Target, a DUF4325 domain-containing protein: MRYSLCKDVGISENGGTYLTYGIKVFCKEGVKLIEDVSTDYYFVKSIVDRFTKFKLDPVHIYEAIQDAFAEY

Starting nanobody (VHH): QVQLVESGGGVVQAGGSLRLSCAASGSTRFINVMAWYRQAPGNVRRLVAAIRTFSGSTNYEDSVRGRFTISRDNAENTVSLQMNSLKPEDTAIYYCNVVYNSGYDGRRSESWGQGTQVTVSS

Here is the predicted structure of the unmutated complex.
């Protein structure tokens, strides 16, 4: 199981764009994208590094991201 | 594939409240957006509210801001729309929508519910 940070462009309610960061998930189902997790690069980087180090099973990814927000 | 089942529609007097629910099943781990749309007779389907799964951020159509609240329950993969201060112009078929990753390459896909009727009478 491997996770990497990816850069993305979000669209605000007013139609403007903003830089944001998501997580690319490399799992047995292929490559999946978790979109627009946070605009804070270092926060998303820390999540990706932790998930990769501990080989997080993607079944837990929602809860693991919520736990990271709670520590933030 | 993600399958959606809506519930909670009905008939209500103006000023009343309703709560819509939408349960997602199937490949739900990679749902990125859950949303409600509505379609009044003779009109196009329009976004009402959306919530981003992982950030929790929400957005609303201007006409419902402050009256409607979208929320998500991760434990049951359910999105809800609390509709307060309902008006006759809120009368429509309400549709649940999800945007998710599918296939080996993580392509964005959408699924739609069957729709639930909301009727607001004077």
């Amino acid at each position: 199981m491997r996770y990497s940070l990816c850069k993305d462009v979000g669209i605000s309610e007013n139609g403007g764009t903003y830089l944001t960061y998501g997580i690319k998930v490399f799992c047995k189902e292929g490559v999946k994208l978790i979109e627009d997790v946070s605009t804070d690069y270092y926060f998303v980087k820390s999540i990706v590094d932790r998930f990769t180090k501990f080989k997080l099973d993607p079944v837990h990814i929602y809860e693991a991201i919520q736990d990271a927000f709670a520590e933030y | 594939q993600v399958q959606l089942v809506e519930s909670g529609g009905g008939v209500v007097q103006a000023g009343g409240s309703l709560r819509l629910s939408c349960a997602a099943s199937g490949s739900t781990r990679f749902i990125n957006v859950m949303a409600w749309y509505r379609q009044a007779p003779g009109n196009v389907r329009r976004l009402v509210a959306a919530i981003r799964t992982f950030s929790g951020s929400t957005n609303y159509e201007d006409s419902v801001r402050g009256r409607f609240t979208i929320s998500r329950d991760n434990a049951e993969n359910t999105v809800s729309l609390q509709m307060n201060s309902l008006k006759p112009e809120d009368t429509a078929i309400y549709y649940c929508n999800v945007v998710y990753n599918s296939g080996y390459d993580g392509r964005r896909s959408e699924s739609w519910g069957q729709g639930t009727q909301v009727t607001v009478s004077s």

The site combined a strand and adjoining loops around target V31 to D36 with a helical face bearing target P58, I61, Y62 and I65. The nanobody's CDR3 hydrogen-bonded along the strand, CDR1 reached both strand and helices, and CDR2 lay against the helical face and the acidic target residues D36 and E13.

All structures were predicted, and each verdict on binding came from calculation rather than experiment. Both chains are numbered sequentially, without an antibody scheme. Mutations refer to the nanobody and were made on the template, the best design at that point.

## Variant 1: F54Y + G106N

F54, in CDR2, packed against target I34, Y62 and I65, and its backbone hydrogen-bonded to target Q66. G106, in CDR3, paired backbone to backbone with target V31. The modelled interface deteriorated sharply, and no reliable pose emerged. A hydroxyl may have suited the hydrophobic patch poorly, or asparagine may have strained the loop.

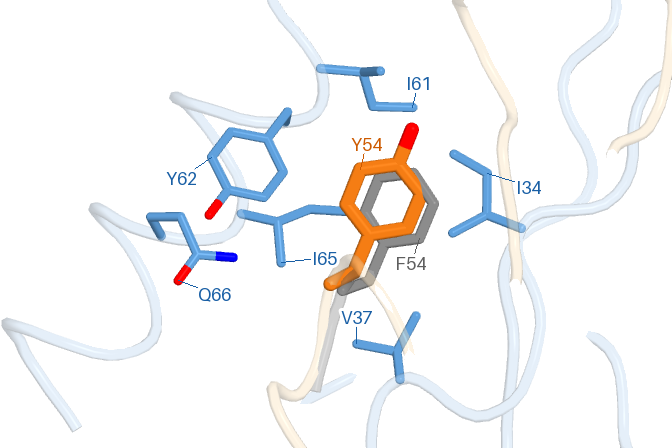
F54Y laid onto the template's pose near target I34, Y62 and I65, with the old side chain gray, the new one orange and target residues blue. Each close-up shows one of several predicted models, with close polar atoms joined by dashes; the text counts only contacts that most of the models share.

## Variant 2: F54Y + R108P

The same tyrosine substitution was paired with proline at CDR3's R108, which had formed a salt bridge with target E35. Again the modelled interface deteriorated badly, leaving the nanobody's position uncertain. Proline cannot pair with a charge and restricts the backbone, so either mutation could have been responsible.

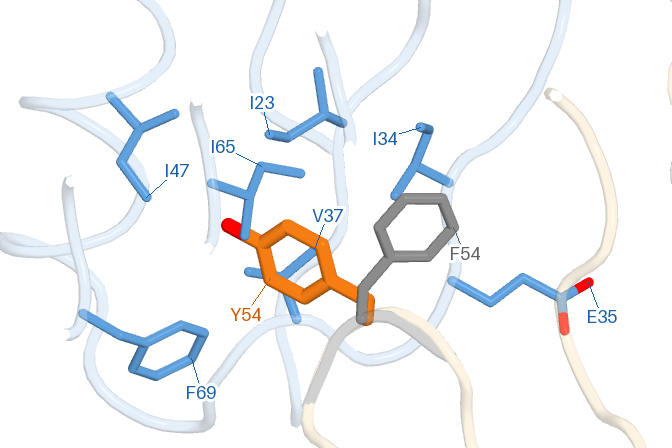
F54Y laid onto the template's pose, with target I34, V37, I65 and F69.

## Variant 3: R29I + F54P + N59D

R29, in CDR1, formed a salt bridge with target E29, hydrogen-bonded to the backbone of target P58 and lay against target P58 and V59. F54 occupied the hydrophobic patch, and CDR2's N59 rested on target E13. A steep deterioration of the modelled interface followed, with no trustworthy pose. Losing a salt bridge, removing an aromatic ring and placing an acid beside a glutamate could each have contributed.

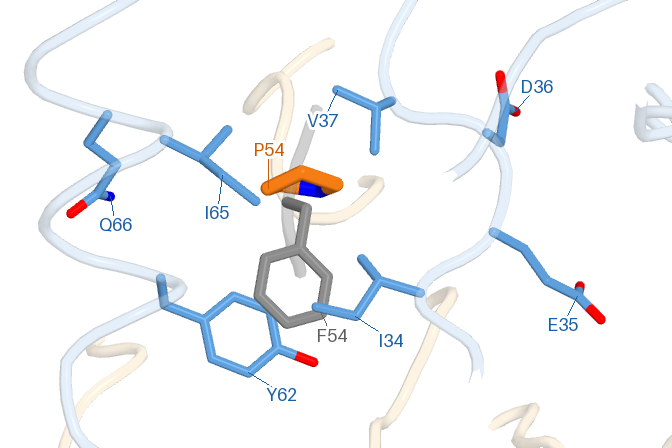
F54P with target I34, V37, Y62 and I65.

## Variant 4: F30Y + S102G + Y104G

CDR1's F30 packed against target V25, K32 and I34. In CDR3, S102 only grazed target K32, while Y104 lay on target E29 and G30 and paired with the backbone of target V31. The modelled interface improved, and this variant became the template.

Y30 kept target V25 and K32 but touched target I61 in place of I34. G102 gained a backbone hydrogen bond to target K32, and G104 retained the backbone pairing without the ring's packing. Elsewhere, nanobody R52 lost its hydrogen bond to the backbone of target I11. The glycines may have let CDR3 settle along the strand, though no single mutation could be credited.

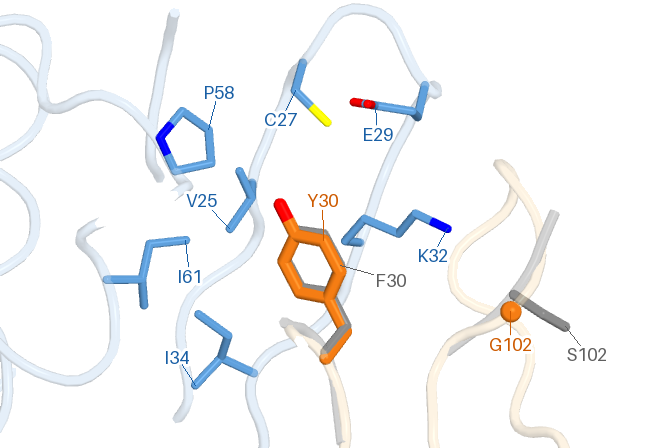
F30Y and S102G with target V25, K32, I34 and I61.

## Variant 5: N32R + F54N

N32, in CDR1, hydrogen-bonded to the backbone of target L33 and E35 and packed against target I34 and E35. F54 covered the neighbouring hydrophobic patch. The modelled interface deteriorated greatly, and the complex could not be placed reliably. Arginine was probably too long to reproduce the backbone bonds, and asparagine at 54 offered little nonpolar surface.

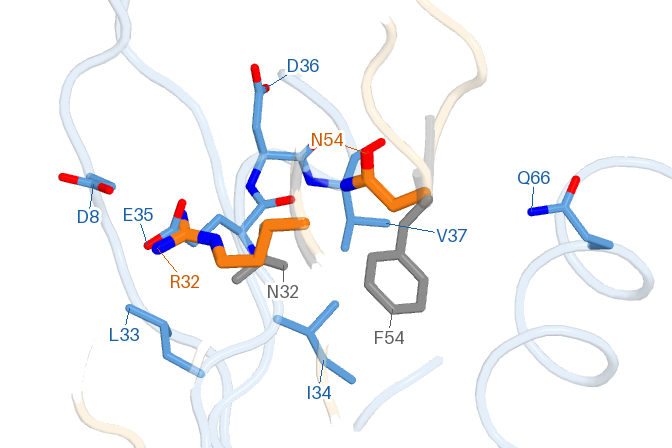
N32R and F54N laid onto the template's pose, with target L33, I34, E35 and V37.

## Variant 6: R29I + R52E + G102Q

In this template R29 lay against target P58 and V59, CDR2's R52 formed a salt bridge with target D36, and the backbone of G102 bonded to target K32. Together the mutations made the modelled interface deteriorate severely, with no dependable pose. Charge reversal at 52 was a plausible cause, since glutamate should repel target D36, but it was not tested alone.

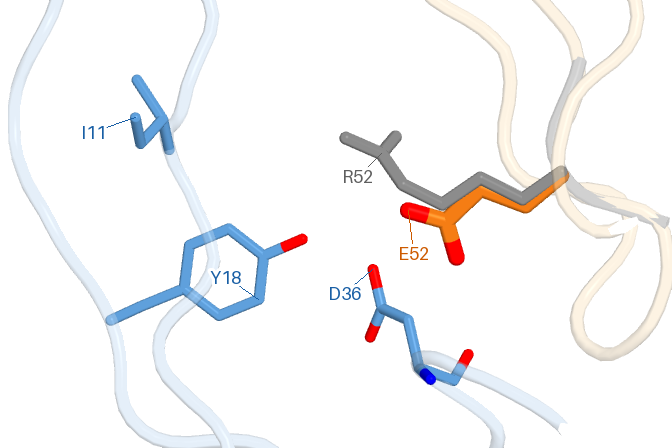
R52E laid onto the template's pose, with target I11, Y18 and D36.

## Variant 7: Y30F + F54Y + S55N

Y30 packed against target V25, K32 and I61, and F54 against target I34, Y62 and I65. Next to it, S55 only brushed target D36, V37 and F69. The modelled interface deteriorated markedly, and docking was unresolved. Tyrosine at 54 again came under suspicion, although asparagine might also have crowded position 55.

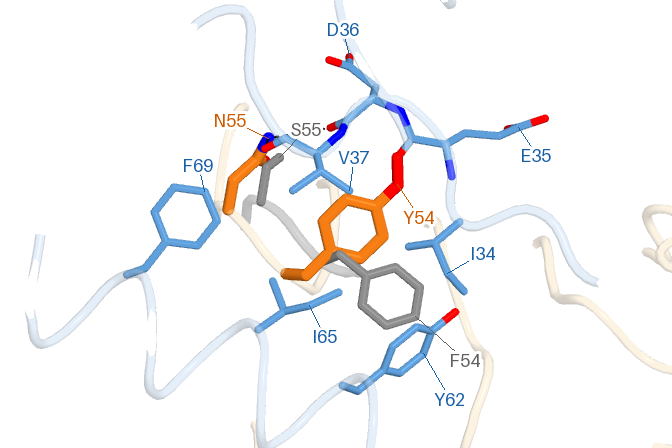
F54Y and S55N with target I34, D36, V37, I65 and F69.

## Variant 8: Y30F + G104Y

Two starting residues were restored, replacing Y30, which touched target V25, K32 and I61, and G104, which paired with the backbone of target V31. The modelled interface deteriorated by a wide margin, though a pose was still obtained.

F30 packed against target K32 and I34, losing target V25 and I61. Y104 regained target E29 and G30 and kept its backbone pairing. However, nanobody R29 left target P58, and G102 lost its bond to target K32. This suggested that variant 4 owed its gain to Y30, G104 or both, since G102 without them was not enough.

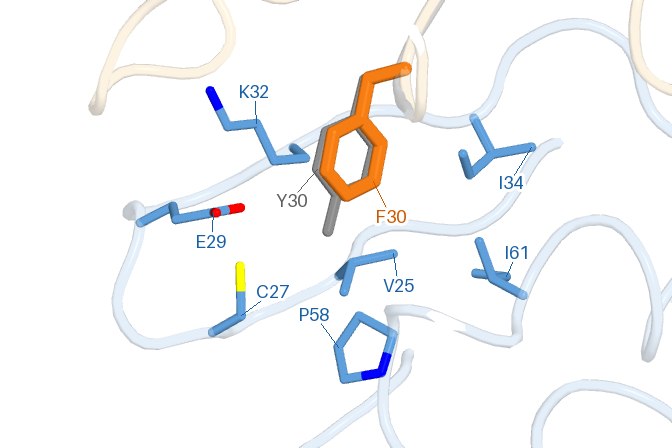
Y30F with target V25, K32, I34 and I61.

## Variant 9: N32K + F54L

Lysine replaced N32, which bonded to the backbone of target L33 and E35, and leucine replaced F54 on the hydrophobic patch. The result was a heavily deteriorated modelled interface with no convincing pose. Like arginine, lysine may have overshot the backbone groups, while leucine, though nonpolar, lacked a broad aromatic face.

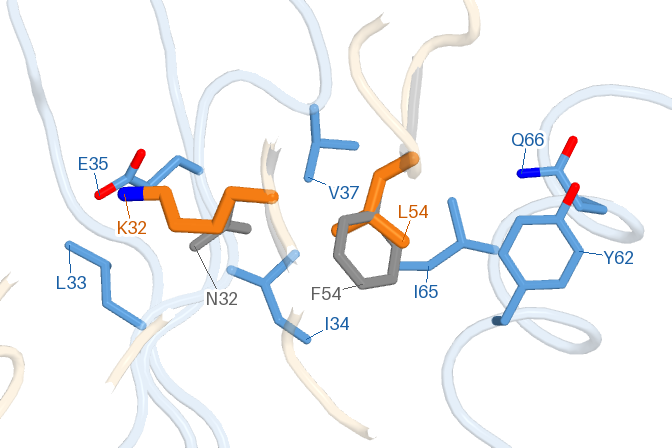
N32K and F54L laid onto the template's pose, with target L33, I34, E35, Y62 and I65.

## Variant 10: F54Y + G104Y

Tyrosine went in for both F54, against target I34, Y62 and I65, and G104, beside target V31. The modelled interface deteriorated sharply and had no reliable arrangement. Y104 had been compatible with a pose in variant 8, which pointed toward the hydroxyl at 54, possibly buried without a hydrogen-bond partner.

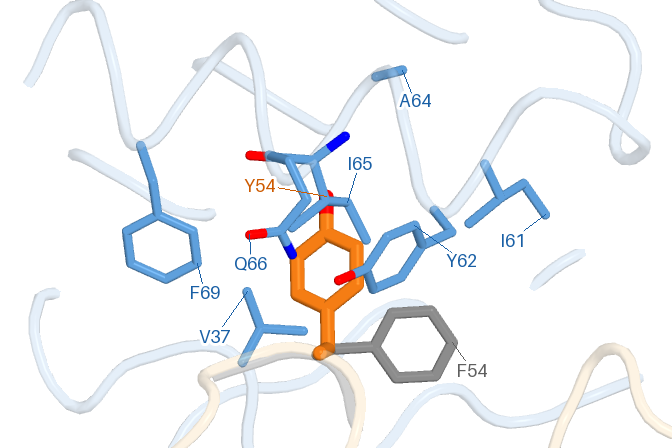
F54Y laid onto the template's pose, with target V37, I61, Y62 and I65.

## Variant 11: Y30E + F54W

Both aromatic contacts were altered: Y30 against target V25, K32 and I61, and F54 against target I34, Y62 and I65. The modelled interface underwent a large deterioration, and no pose was credible. Glutamate put a charge on a largely nonpolar surface, which may have outweighed any attraction to target K32. The tryptophan's own effect could not be separated.

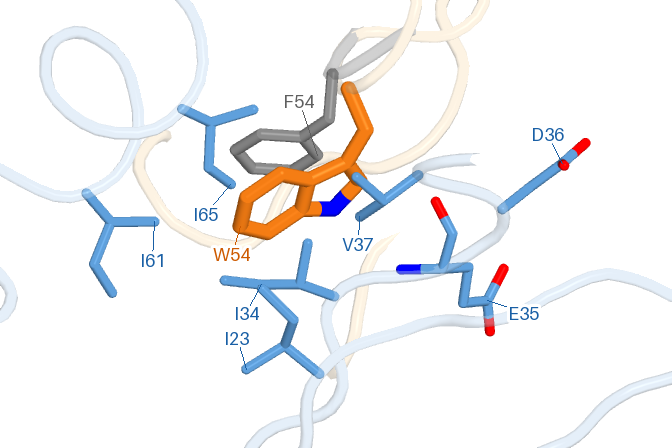
F54W laid onto the template's pose, with target I34, V37, I61 and I65.

## Variant 12: N59S + G102L + R108I

N59 rested on target E13, G102 bonded through its backbone to target K32, and R108 paired with target E35. With all three replaced, the modelled interface deteriorated steeply and the placement became uncertain. Isoleucine could not keep the salt bridge, and leucine may have been too bulky so close to the strand.

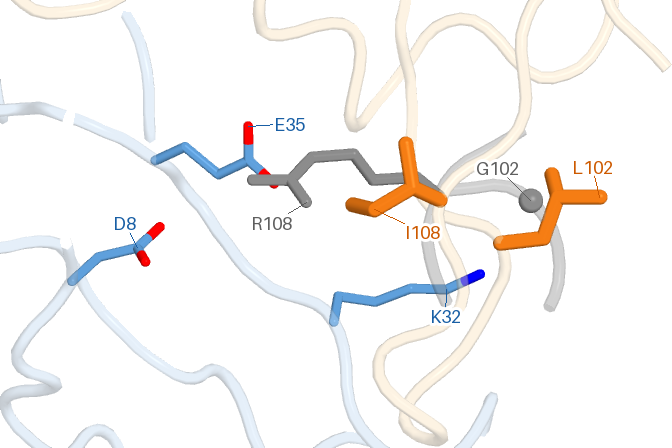
G102L and R108I laid onto the template's pose, with target D8, K32 and E35.

## Variant 13: Y30F + N32S + G106N

These positions lined the strand region: Y30 on target V25 and K32, N32 on the backbone of target L33 and E35, and G106 on that of target V31. Their modelled interface deteriorated drastically, yielding no firm pose. Serine may have been too short to bridge the backbone groups, and the other mutations had both appeared in earlier setbacks.

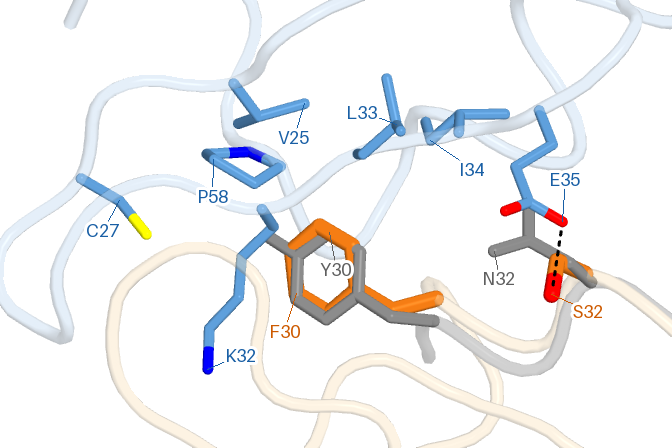
Y30F and N32S with target V25, K32, L33, I34 and E35.

## Variant 14: Y30R + G102E

Charged residues replaced Y30, which packed against target V25, K32 and I61, and G102, whose backbone bonded to that same lysine. The modelled interface deteriorated badly, without a dependable pose. Arginine may have been repelled by target K32, and any attraction from the new glutamate evidently did not compensate.

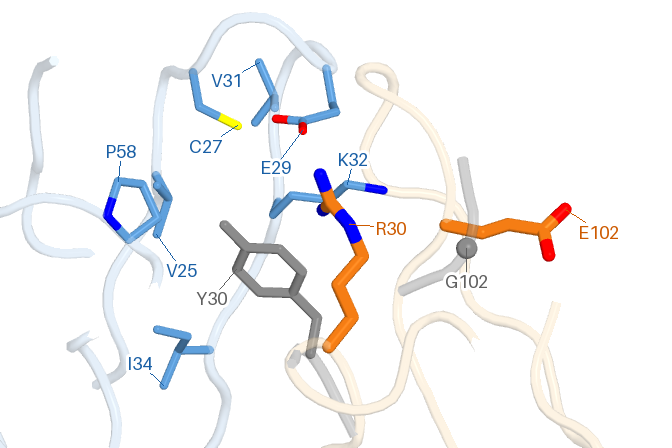
Y30R and G102E laid onto the template's pose, with target V25, V31, K32 and I34.

## Variant 15: R29P + Y30F + N101T

R29 lay on target P58 and V59, and Y30 on target V25, K32 and I61. CDR3's N101 packed against target K32 and L33 and hydrogen-bonded to the latter's backbone. The modelled interface deteriorated greatly, and the nanobody adopted a different pose.

Neither P29 nor F30 kept a consistent target contact, while T101 touched target K7. Proline may have reshaped CDR1 as the shorter threonine lost the hold on the strand.

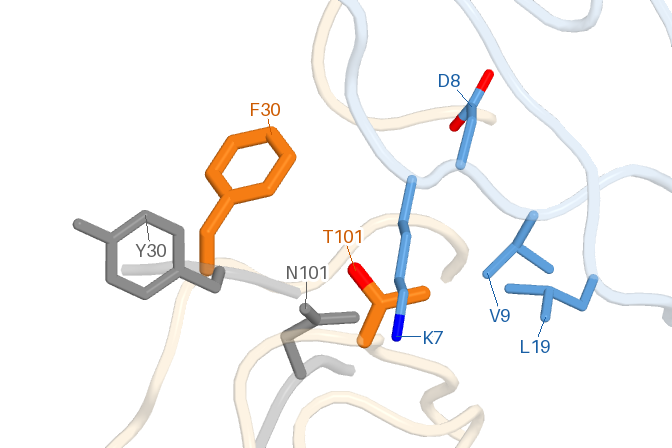
N101T and Y30F, with the old binder laid onto the new pose near target K7, D8, V9 and L19.

## Variant 16: Y30M + S55N

Methionine replaced Y30 against target V25, K32 and I61, and asparagine replaced S55 at the fringe of target D36, V37 and F69. Deterioration of the modelled interface was severe, and no pose could be trusted. A flexible chain may have been a poor substitute for the ring, or position 55 may have had little spare room.

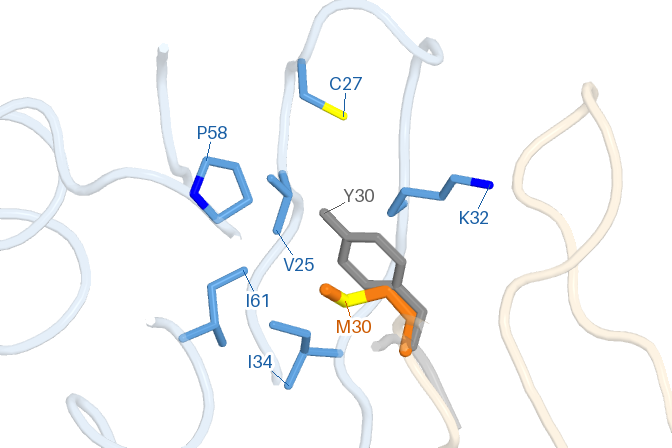
Y30M laid onto the template's pose, with target V25, K32, I34 and I61.

## Variant 17: F54W + G102S

F54 packed against target I34, Y62 and I65 and made a backbone hydrogen bond to target Q66, while the backbone of G102 bonded to target K32. The modelled interface improved, making this variant the template.

W54 kept the earlier packing and extended it to target V37 and I61, though the bond to target Q66 was gone. S102 only grazed target K32. Nanobody R52 recovered its bond to the backbone of target I11, and Y30 no longer touched target I61. The larger ring probably filled the patch more completely, although it was not isolated from G102S. In hindsight, Y30E was the likelier problem in variant 11.

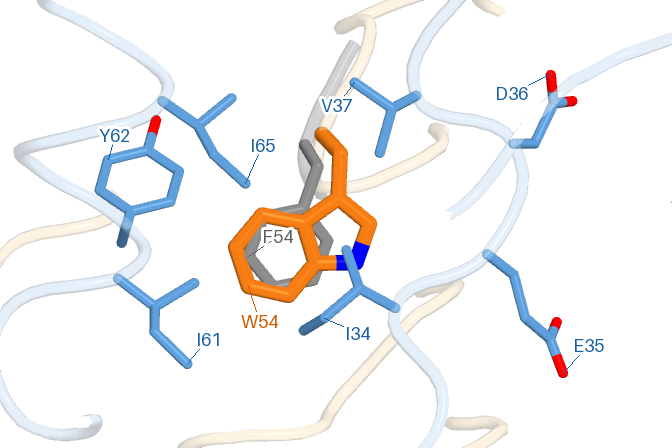
F54W with target I34, V37, I61, Y62 and I65.

## What the predictions favored

Variant 17 was the best design overall, with a confidently modelled interface that improved on the start. It carried F30Y + F54W + Y104G, position 102 having returned to serine.

Final nanobody: QVQLVESGGGVVQAGGSLRLSCAASGSTRYINVMAWYRQAPGNVRRLVAAIRTWSGSTNYEDSVRGRFTISRDNAENTVSLQMNSLKPEDTAIYYCNVVYNSGGDGRRSESWGQGTQVTVSS

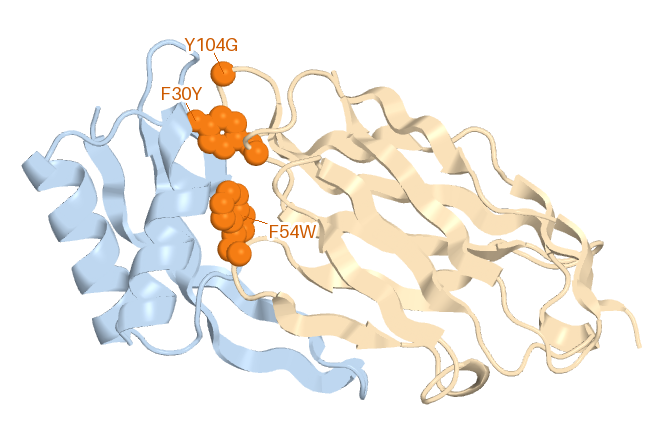
The whole final complex, with the target pale blue, the nanobody pale orange and side chains differing from the start as orange spheres.

The predictions favored two aromatic anchors on the nanobody: tyrosine at 30 against target V25, K32 and I34, and tryptophan at 54 across target I34, V37, I61, Y62 and I65. Phenylalanine was workable at both. Along the strand, the best design used N32 and N101 to bond to the target backbone, with G103, G104 and G106 lying close and serine at 102. Its arginines at 52, 65 and 108 paired with target D36, E13 and E35, respectively, and R29 rested on target P58 and V59.

Because mutations always came in combination, the warnings are inferences. The predictions disfavored variants with tyrosine or a nonaromatic residue at 54, a charged or nonaromatic residue at 30, or a long side chain at 102. They also went against those that replaced N32, N101 or G106, or gave up the arginines at 29, 52 or 108.